The target is peptide methionine sulfoxide reductase MsrB: MAQTPRKVQLSDEEWRRRLSPEEYRVAREGGTEPAFTGRYWDHKEEGVYRCVCCGTPLFSSETKYDSGTGWPSFWAPIEEANVAYREDRSLLMRRTEVLCAACDAHLGHVFDDGPPPTGRRYCMNSAALRFSPGPPPG

The starting antibody Fv has a heavy chain (HC) and a light chain (LC), each numbered sequentially: VH: EVQLQQSGAELVKPGASVKLSCKASGYTLTNSLIHWVKQRPGRGLEWIGRIAFVNGSTKYNEKFKSKATLTVDKPSSTAYMQLSSLTSEDSAVYYCARLVGSEDGSYFYWGQGTTLTVSS VL: QAVVTQESALTTSPGETVTLTCRSSTGAVTAGSGANWVQEKPDHLFTGLIGGTSNRVPGVPARFSGSLIGNKAALTITGAQTEDEAIYFCALRYNYLLVFGGGTKLTVL

The two are predicted to dock like this:
């Protein structure tokens, strides 16, 4: 019984004004931050990771784990309806892009090599996320 | 091929300090952690700690927190480990290993090792 | 403190498939353990083989593969060669802490 979040659509010019150049390059242009350079790959505080573009809650600290990849990793989104998926066509047949369902921000990729209970690894760019401390919303 | 060139063998007296180096050639270290590992005969491998090259962020094995200090020099692509208050227990081969970030799983390139002998 | 356990020694023959294992004292090895495999040959020659459980280091021969089998990390050498005679260490990650196994001496007769 998933609900699609409300769409947030802004022009490229409006996103460029709201976002730093690195945030725009990653979240709007589909770039990837270099491993071990982002704010959150080793971040452990309790809270919620929101879309850097539109503020939609995407991941809870409760699902964050240390994957050793150099990017922040989660075994589930905070709410399944808040993320969308798109096939990333490559010679390697295992990449599924993860997007913010509200604003289509590029977040990163999901893999099947994650821990229980889901077995999934959401490998996200810190530049596409903004952390809010405190208990996740119900 | 990525090569990590470690500094040469050291012979030092107890109580001294030594600074070992680990230089990358042919590649940048910006998306890497540099790990340091101790090998003694019959004792296997012990992880000492690691340092993120981009910002100098460190984590240490608690056993080595008072013994080892990790630093980096970005312009020279060199990582350092200083060992203080040396004793015979510090005699070992010390490796640096570069952990390369990868979405498919991070992996290591290893240096050739530096032999440290602490002898009175 | 976590202990990582490997077979102390294994013997195989050229052309055979051999599997080395890596067990955690704290529970099942998962993808989050980030299993790494390194080969040590004489004169302190260390070569990384596998990272992140199954990711082969560039340039490592395809006969080396990594996986999770029955709560353990595993290194499989499919079609072992005489030059594969070496000591193989695994490492598992516990949060930021890296713990090595005792190493497996592989003999290829």
């Amino acid at each position: 019984m998933a609900q699609t979040p409300r769409k947030v659509q802004l022009s490229d010019e409006e996103w460029r004004r709201r976002l730093s150049p690195e945030e725009y390059r990653v979240a709007r242009e589909g770039g990837t931050e270099p491993a071990f350079t982002g704010r959150y790959w080793d971040h452990k505080e309790e809270g919620v990771y929101r879309c850097v573009c539109c503020g939609t809650p995407l991941f809870s600290s409760e699902t964050k784990y240390d994957s050793g990849t150099g990017w922040p990793s989660f075994w589930a989104p905070i709410e399944e309806a808040n993320v969308a998926y798109r096939e990333d066509r490559s010679l390697l047949m295992r990449r599924t892009e993860v997007l913010c369902a509200a604003c289509d921000a590029h977040l990163g990729h999901v893999f099947d090599d994650g821990p229980p209970p889901t077995g999934r690894r959401y490998c996200m760019n810190s530049a596409a996320l903004r952390f809010s401390p405190g208990p996740p919303p119900g | 091929e990525v090569q990590l060139q470690q500094s040469g063998a050291e012979l030092v007296k107890p109580g001294a300090s030594v600074k070992l180096s680990c230089k990358a050639s042919g590649y940048t270290l910006t998306n890497s952690l540099i790990h340091w590992v101790k090998q003694r005969p019959g004792r296997g491998l012990e992880w000492i700690g690691r340092i993120a090259f981009v910002n100098g962020s460190t984590k240490y094995n608690e056993k080595f927190k008072s013994k080892a200090t990790l630093t980096v020099d970005k312009p020279s692509s060199t990582a350092y480990m200083q060992l203080s208050s040396l004793t015979s227990e510090d005699s070992a081969v010390y490796y640096c290993a570069r952990l390369v970030g990868s979405e498919d799983g991070s992996y290591f390139y290893w240096g050739q090792g530096t032999t440290l002998t602490v002898s009175s | 403190q976590a202990v990582v356990t490997q077979e102390s020694a294994l013997t195989t023959s050229p052309g055979e498939t051999v599997t080395l294992t890596c067990r955690s004292s704290t529970g099942a090895v998962t993808a989050g353990s980030g299993a790494n495999w390194v080969q040590e040959k004489p004169d302190h020659l260390f070569t990384g083989l596998i990272g992140g459980t199954s990711n082969r280091v560039p340039g490592v021969p395809a006969r080396f593969s990594g996986s999770l089998i029955g709560n353990k990390a595993a290194l499989t050498i499919t079609g072992a060669q005489t030059e594969d005679e070496a000591i193989y260490f695994c490492a598992l990650r516990y949060n930021y802490l890296l713990v090595f196994g005792g190493g497996t001496k592989l003999t290829v007769l």

Every structure and binding outcome here is computed rather than measured.

Problem: What happens when HC serine 32 to arginine, in CDR-H1, is combined with HC alanine 52 to valine, in CDR-H2?

Solution: The predicted effect is negative, so the start remains the running best. The larger valine rests against target Trp41, which alanine only grazes, but arginine loses serine's faint touch on target Phe36 and finds no lasting partner. Neither edit can be blamed separately.

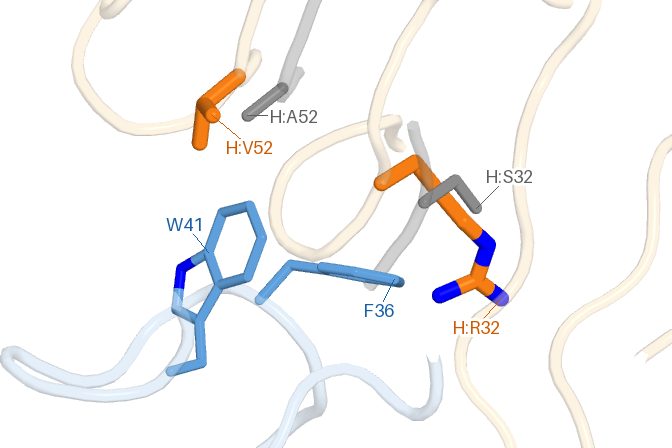
HC alanine 52 to valine and serine 32 to arginine are shown near target Phe36 and Trp41, with old side chains gray, new ones orange and target residues blue. Throughout, dashed lines are the polar contacts of just the one model drawn; a bond that most other predictions lack is treated as absent in the text.

Problem: How does the design fare with HC serine 32 to glutamate and HC serine 106 to tyrosine, in CDR-H3?

Solution: It is far less likely to bind, by the model, and is dropped. HC Ser106 hydrogen-bonds to the backbone of target Gly68 and Thr69, where a ring may not fit. With no reliable placement of the new design, either edit could be responsible.

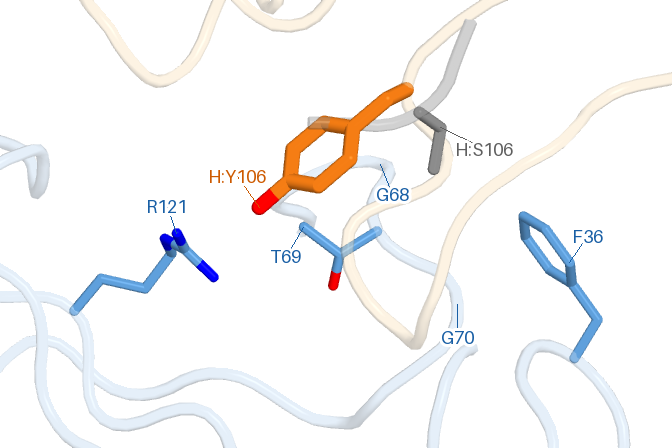
HC serine 106 to tyrosine is laid onto the earlier pose beside target Gly68, Thr69 and Gly70.

Problem: What does LC arginine 93 to tyrosine do in CDR-L3?

Solution: The edit is predicted to be tolerated, without displacing the running best. Arginine forms a salt bridge with target Asp66 and hydrogen-bonds to the backbone of Asp66 and Ser67. Tyrosine keeps only the packing on Asp66. New contacts elsewhere, including HC Arg50 against target Trp41, may compensate.

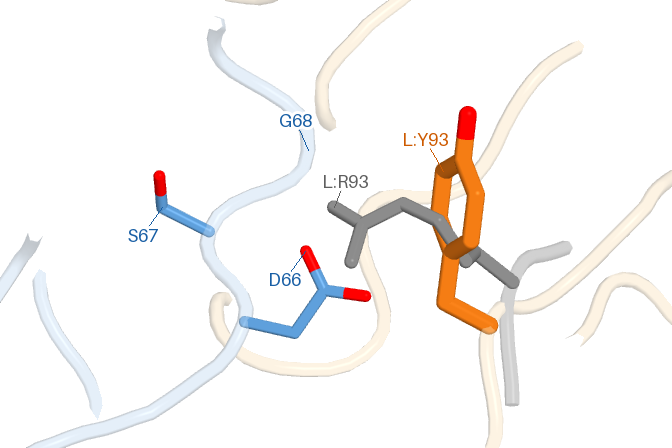
LC arginine 93 to tyrosine is shown with target Asp66, Ser67 and Gly68.

Problem: What if LC arginine 93 to tyrosine is paired with HC serine 106 to valine?

Solution: The calculation strongly disfavors the pair, finding no dependable docking, and the start stays. Since the tyrosine alone is tolerated, suspicion falls on valine, which lacks a hydroxyl for the backbone of target Gly68 and Thr69.

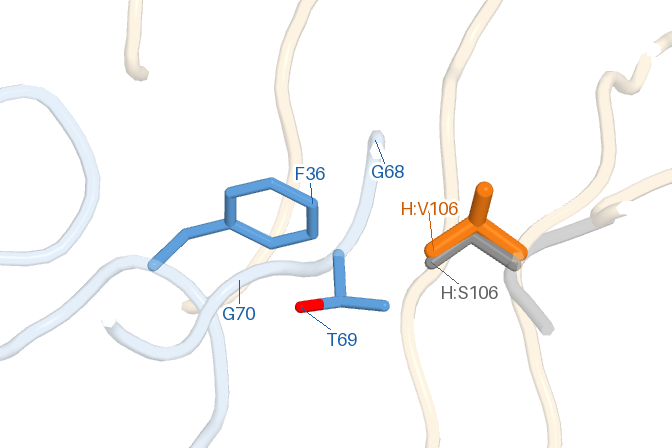
HC serine 106 to valine is shown with target Gly68, Thr69 and Gly70.

Problem: What follows from HC glycine 101 to valine, in CDR-H3, with LC asparagine 95 to tyrosine, in CDR-L3?

Solution: This design is expected to be a much weaker binder and is set aside. HC Gly101 skims target Ala35, Phe36, Thr69 and Trp71, while LC Asn95 hydrogen-bonds to target Lys44. Crowding or a lost bond could matter, but the new complex is too uncertain to tell.

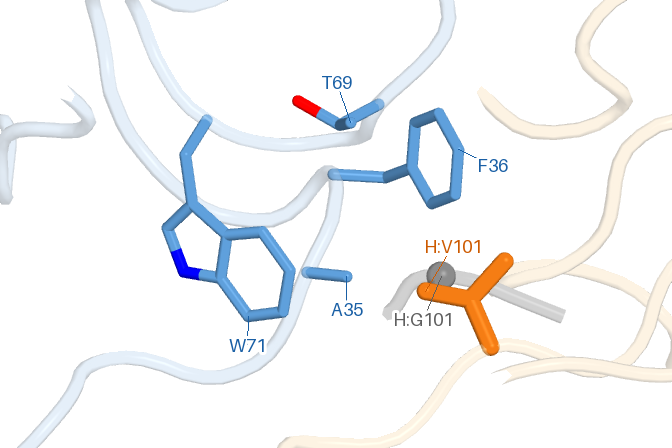
HC glycine 101 to valine is shown among target Ala35, Phe36, Thr69 and Trp71.

Problem: What is the effect of HC serine 106 to threonine alone?

Solution: The edit is predicted to be very damaging and is discarded. Threonine retains a hydroxyl, yet no credible binding arrangement emerges. In this design, its extra methyl may disturb the bonds to target Gly68 and Thr69.

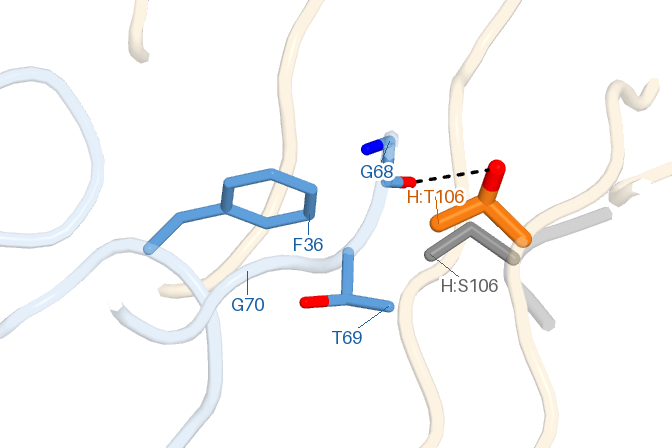
HC serine 106 to threonine is shown beside target Gly68, Thr69 and Gly70.

Problem: How does HC leucine 99 to histidine, in CDR-H3, compare?

Solution: The predicted effect is positive, making this the running best. Leucine lies against target Phe36. Histidine keeps that contact, reaches target Gly68 and hydrogen-bonds to its backbone. A polar ring seems well suited to a spot bordered by both an aromatic side chain and exposed backbone.

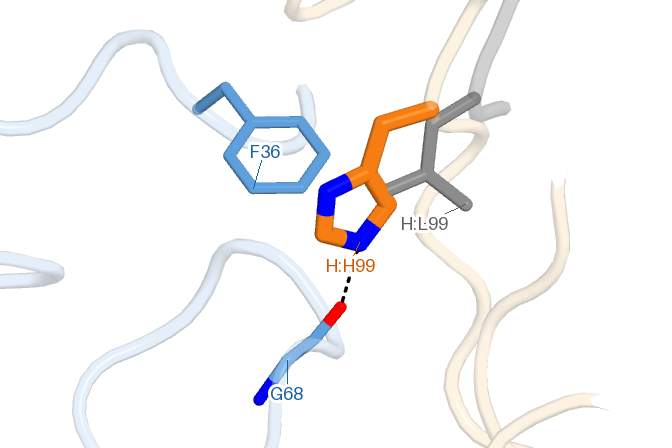
HC leucine 99 to histidine is shown with target Phe36 and Gly68.

Problem: What do HC serine 57 to arginine, in CDR-H2, and LC arginine 93 to tyrosine do to this running best?

Solution: The pair is favored by the calculation and both edits carry forward. Where serine barely reaches target Asp42, arginine forms a salt bridge and also hydrogen-bonds to the backbone of target Gly38. Tyrosine trades the bonds to target Asp66 and Ser67 for packing on Gly68. Its earlier neutrality points toward HC Arg57, though that edit is never tested alone.

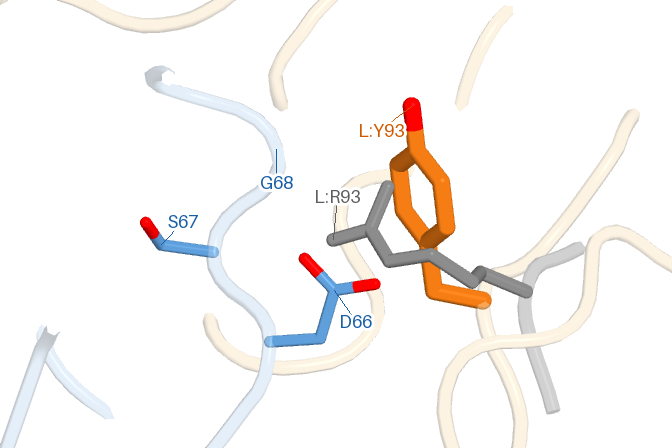
LC arginine 93 to tyrosine is shown near target Asp66, Ser67 and Gly68.

Problem: What comes of HC histidine 99 to alanine with LC asparagine 95 to arginine?

Solution: The design is much less likely to bind, by the model, and is not kept. Alanine still touches target Phe36 but loses Gly68. Arginine gives up the hydrogen bond to target Lys44, whose positive charge may repel it. Both losses could contribute.

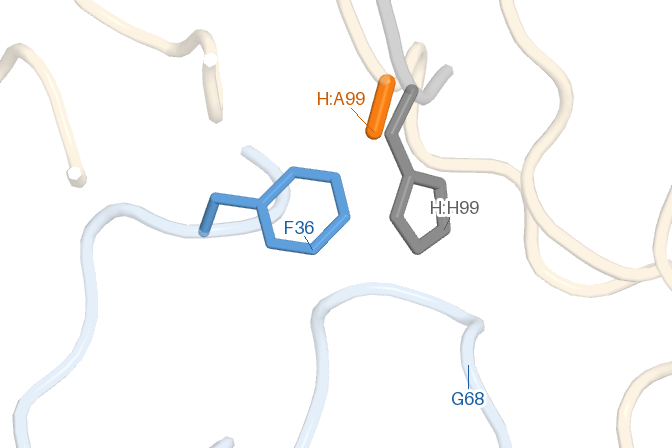
HC histidine 99 to alanine is shown with target Phe36 and Gly68.

Problem: How does the running best respond to HC serine 106 to threonine with LC valine 57 to isoleucine, in CDR-L2?

Solution: The predicted effect is neutral, and neither edit is adopted. Threonine packs against target Gly68 instead of hydrogen-bonding to it, while LC position 57 makes no lasting contact either way. The contrast with the earlier threonine design suggests that context matters: HC His99 and Arg57 may now secure the interface enough to spare serine's bond.

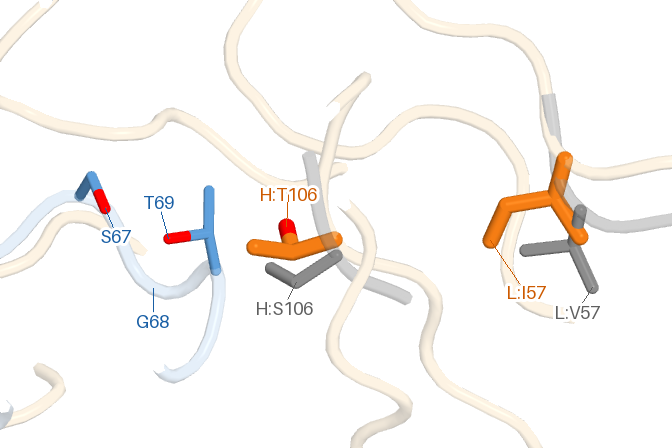
HC serine 106 to threonine and LC valine 57 to isoleucine are shown with target Ser67, Gly68 and Thr69.

Problem: What does the reversal, HC histidine 99 to leucine, do now?

Solution: A far weaker binder is expected, so histidine stays. Leucine keeps target Phe36 but loses the packing and hydrogen bond at Gly68, and HC Arg57 lets go of target Gly38. This lone edit supports the view that hydrophobic contact is only part of histidine's value.

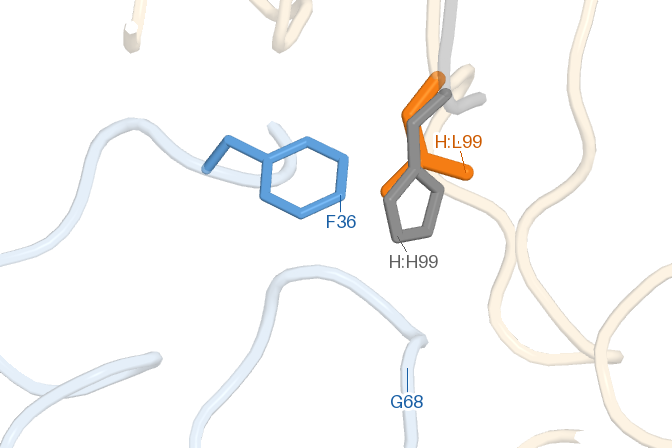
HC histidine 99 to leucine is shown beside target Phe36 and Gly68.

Problem: What about HC histidine 99 to tryptophan with HC serine 102 to tyrosine, both in CDR-H3?

Solution: The pair is heavily disfavored by the calculation and is dropped. Tryptophan preserves the Phe36 contact and Gly68 hydrogen bond on the target, but not the Gly68 packing. Tyrosine loses serine's main-chain bond to target Thr69, and bonds to target Gly38 and Lys44 also disappear. The added bulk may distort the loop.

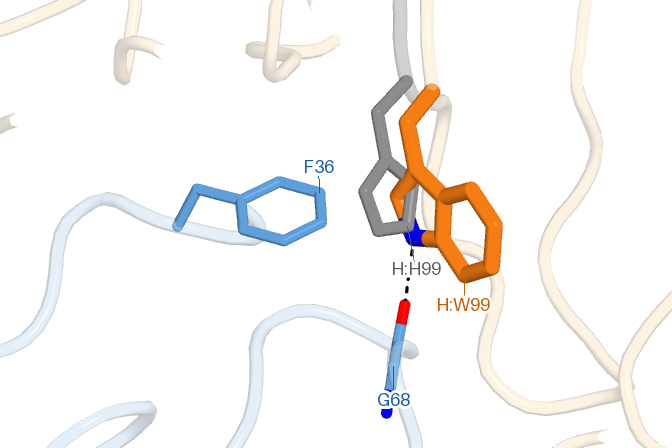
HC histidine 99 to tryptophan is shown with target Phe36 and Gly68.

Problem: What results from HC arginine 50 to leucine, in CDR-H2, and LC tyrosine 96 to phenylalanine, in CDR-L3?

Solution: The edits are predicted to be damaging, leaving the running best unchanged. Leucine loses arginine's packing on target Trp41 and its salt bridge with Asp42. Phenylalanine remains well packed and gains a backbone bond with target Asp66, but lacks the hydroxyl for Lys64. The extra packing apparently cannot replace these polar contacts.

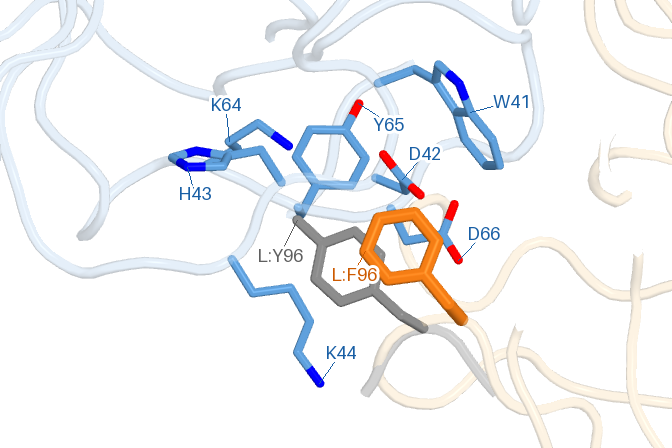
LC tyrosine 96 to phenylalanine is shown among target Trp41, Asp42, Lys44, Lys64 and Asp66.

Problem: How do HC glycine 101 to arginine and HC glycine 105 to glutamate affect CDR-H3?

Solution: The predicted effect is strongly negative, and both glycines stay. Arginine lies against target Thr69 but brings its charge near the likewise positive target Arg121, while glutamate finds no steady partner. The antibody shifts, breaking HC Leu33 from target Trp41 and HC Arg50 from target Asp42. The loop may need glycine's compactness or flexibility.

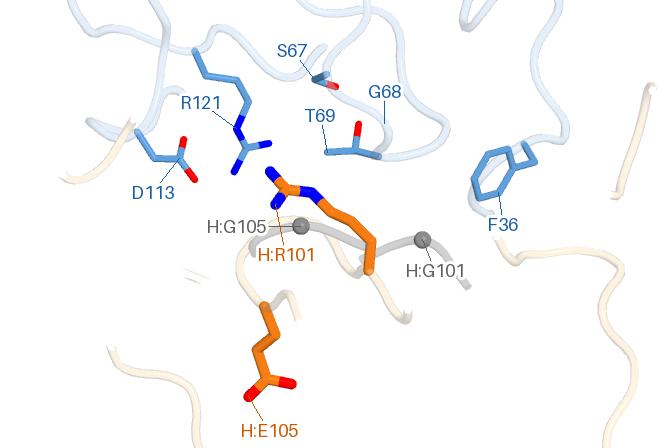
HC glycine 101 to arginine and glycine 105 to glutamate are shown near target Thr69, Asp113 and Arg121.

Problem: What happens with LC serine 33 to lysine, in CDR-L1, and LC tyrosine 93 to arginine?

Solution: This design is expected to be a stronger binder and becomes the running best. Arginine restores the salt bridge with target Asp66 and the backbone bonds to Asp66 and Ser67 while still packing on Gly68, although LC Asn95 releases target Lys44. Neither residue at LC position 33 holds a target contact. Arginine is the more visible explanation, but the edits are not separated.

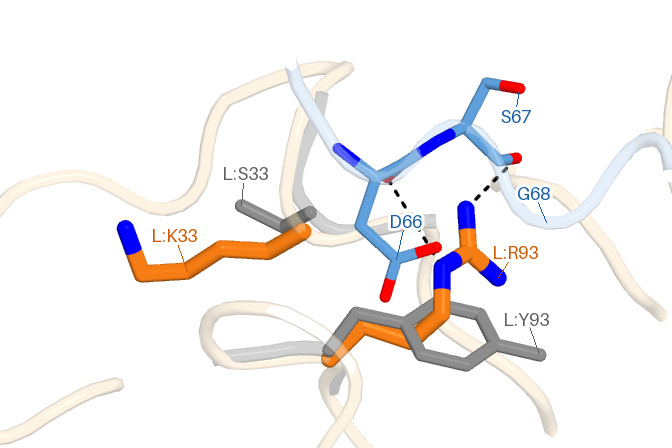
LC tyrosine 93 to arginine and serine 33 to lysine are shown with target Asp66, Ser67 and Gly68.

Problem: What do HC asparagine 31 to methionine, in CDR-H1, and HC lysine 59 to tyrosine, in CDR-H2, change?

Solution: They are predicted to be tolerated, with no clear gain, and are not carried forward. Methionine firms up a glancing contact with target Pro34. Tyrosine replaces a like-charge encounter with target Lys44 by packing and a hydrogen bond. These contacts do not explain the unchanged outcome.

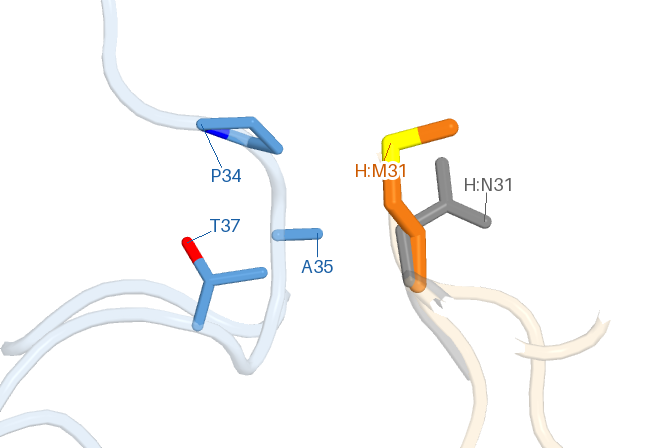
HC asparagine 31 to methionine is shown with target Pro34, Ala35 and Thr37.

The best design overall carries HC Arg57, HC His99 and LC Lys33, with LC Arg93 restored, and is predicted to bind far better than the start: VH: EVQLQQSGAELVKPGASVKLSCKASGYTLTNSLIHWVKQRPGRGLEWIGRIAFVNGRTKYNEKFKSKATLTVDKPSSTAYMQLSSLTSEDSAVYYCARHVGSEDGSYFYWGQGTTLTVSS VL: QAVVTQESALTTSPGETVTLTCRSSTGAVTAGKGANWVQEKPDHLFTGLIGGTSNRVPGVPARFSGSLIGNKAALTITGAQTEDEAIYFCALRYNYLLVFGGGTKLTVL

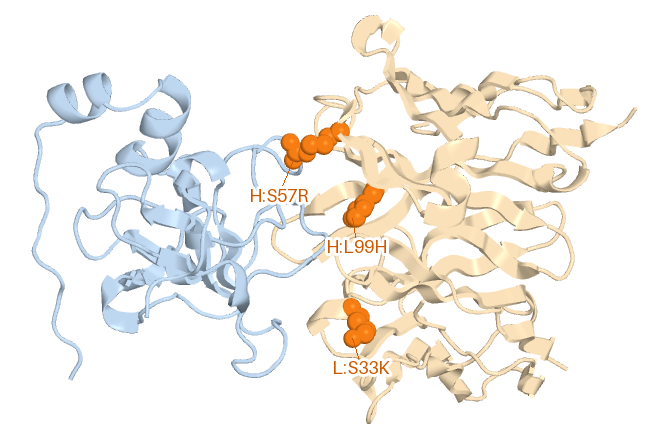
The final complex shows the target in pale blue, the binder in pale orange and side chains that differ from the start as orange spheres.

The predictions favor a binder that grips the target's loop from Asp66 to Thr69, largely through its backbone. Histidine at HC 99 has the clearest support, joining target Phe36 to Gly68. HC Ser102 bonds to target Thr69, and arginine at LC 93 engages target Asp66 and Ser67, though tyrosine can be tolerated there.

Elsewhere, the favored designs offer target Asp42 arginines at HC 50 and 57, cover target Phe36 and Trp41 with HC Leu33, and meet target Lys64 with the hydroxyl of LC Tyr96. HC Glu103, never edited, supplies a negative charge for target Arg95 and lies against Trp71 and Phe111.

The calculations argue against giving up HC His99 and, from paired edits, against enlarging HC Gly101, Ser102 or Gly105 or stripping polar groups from HC 50 and LC 96. Serine is the safest choice at HC 106, where threonine is tolerated only in an already improved design.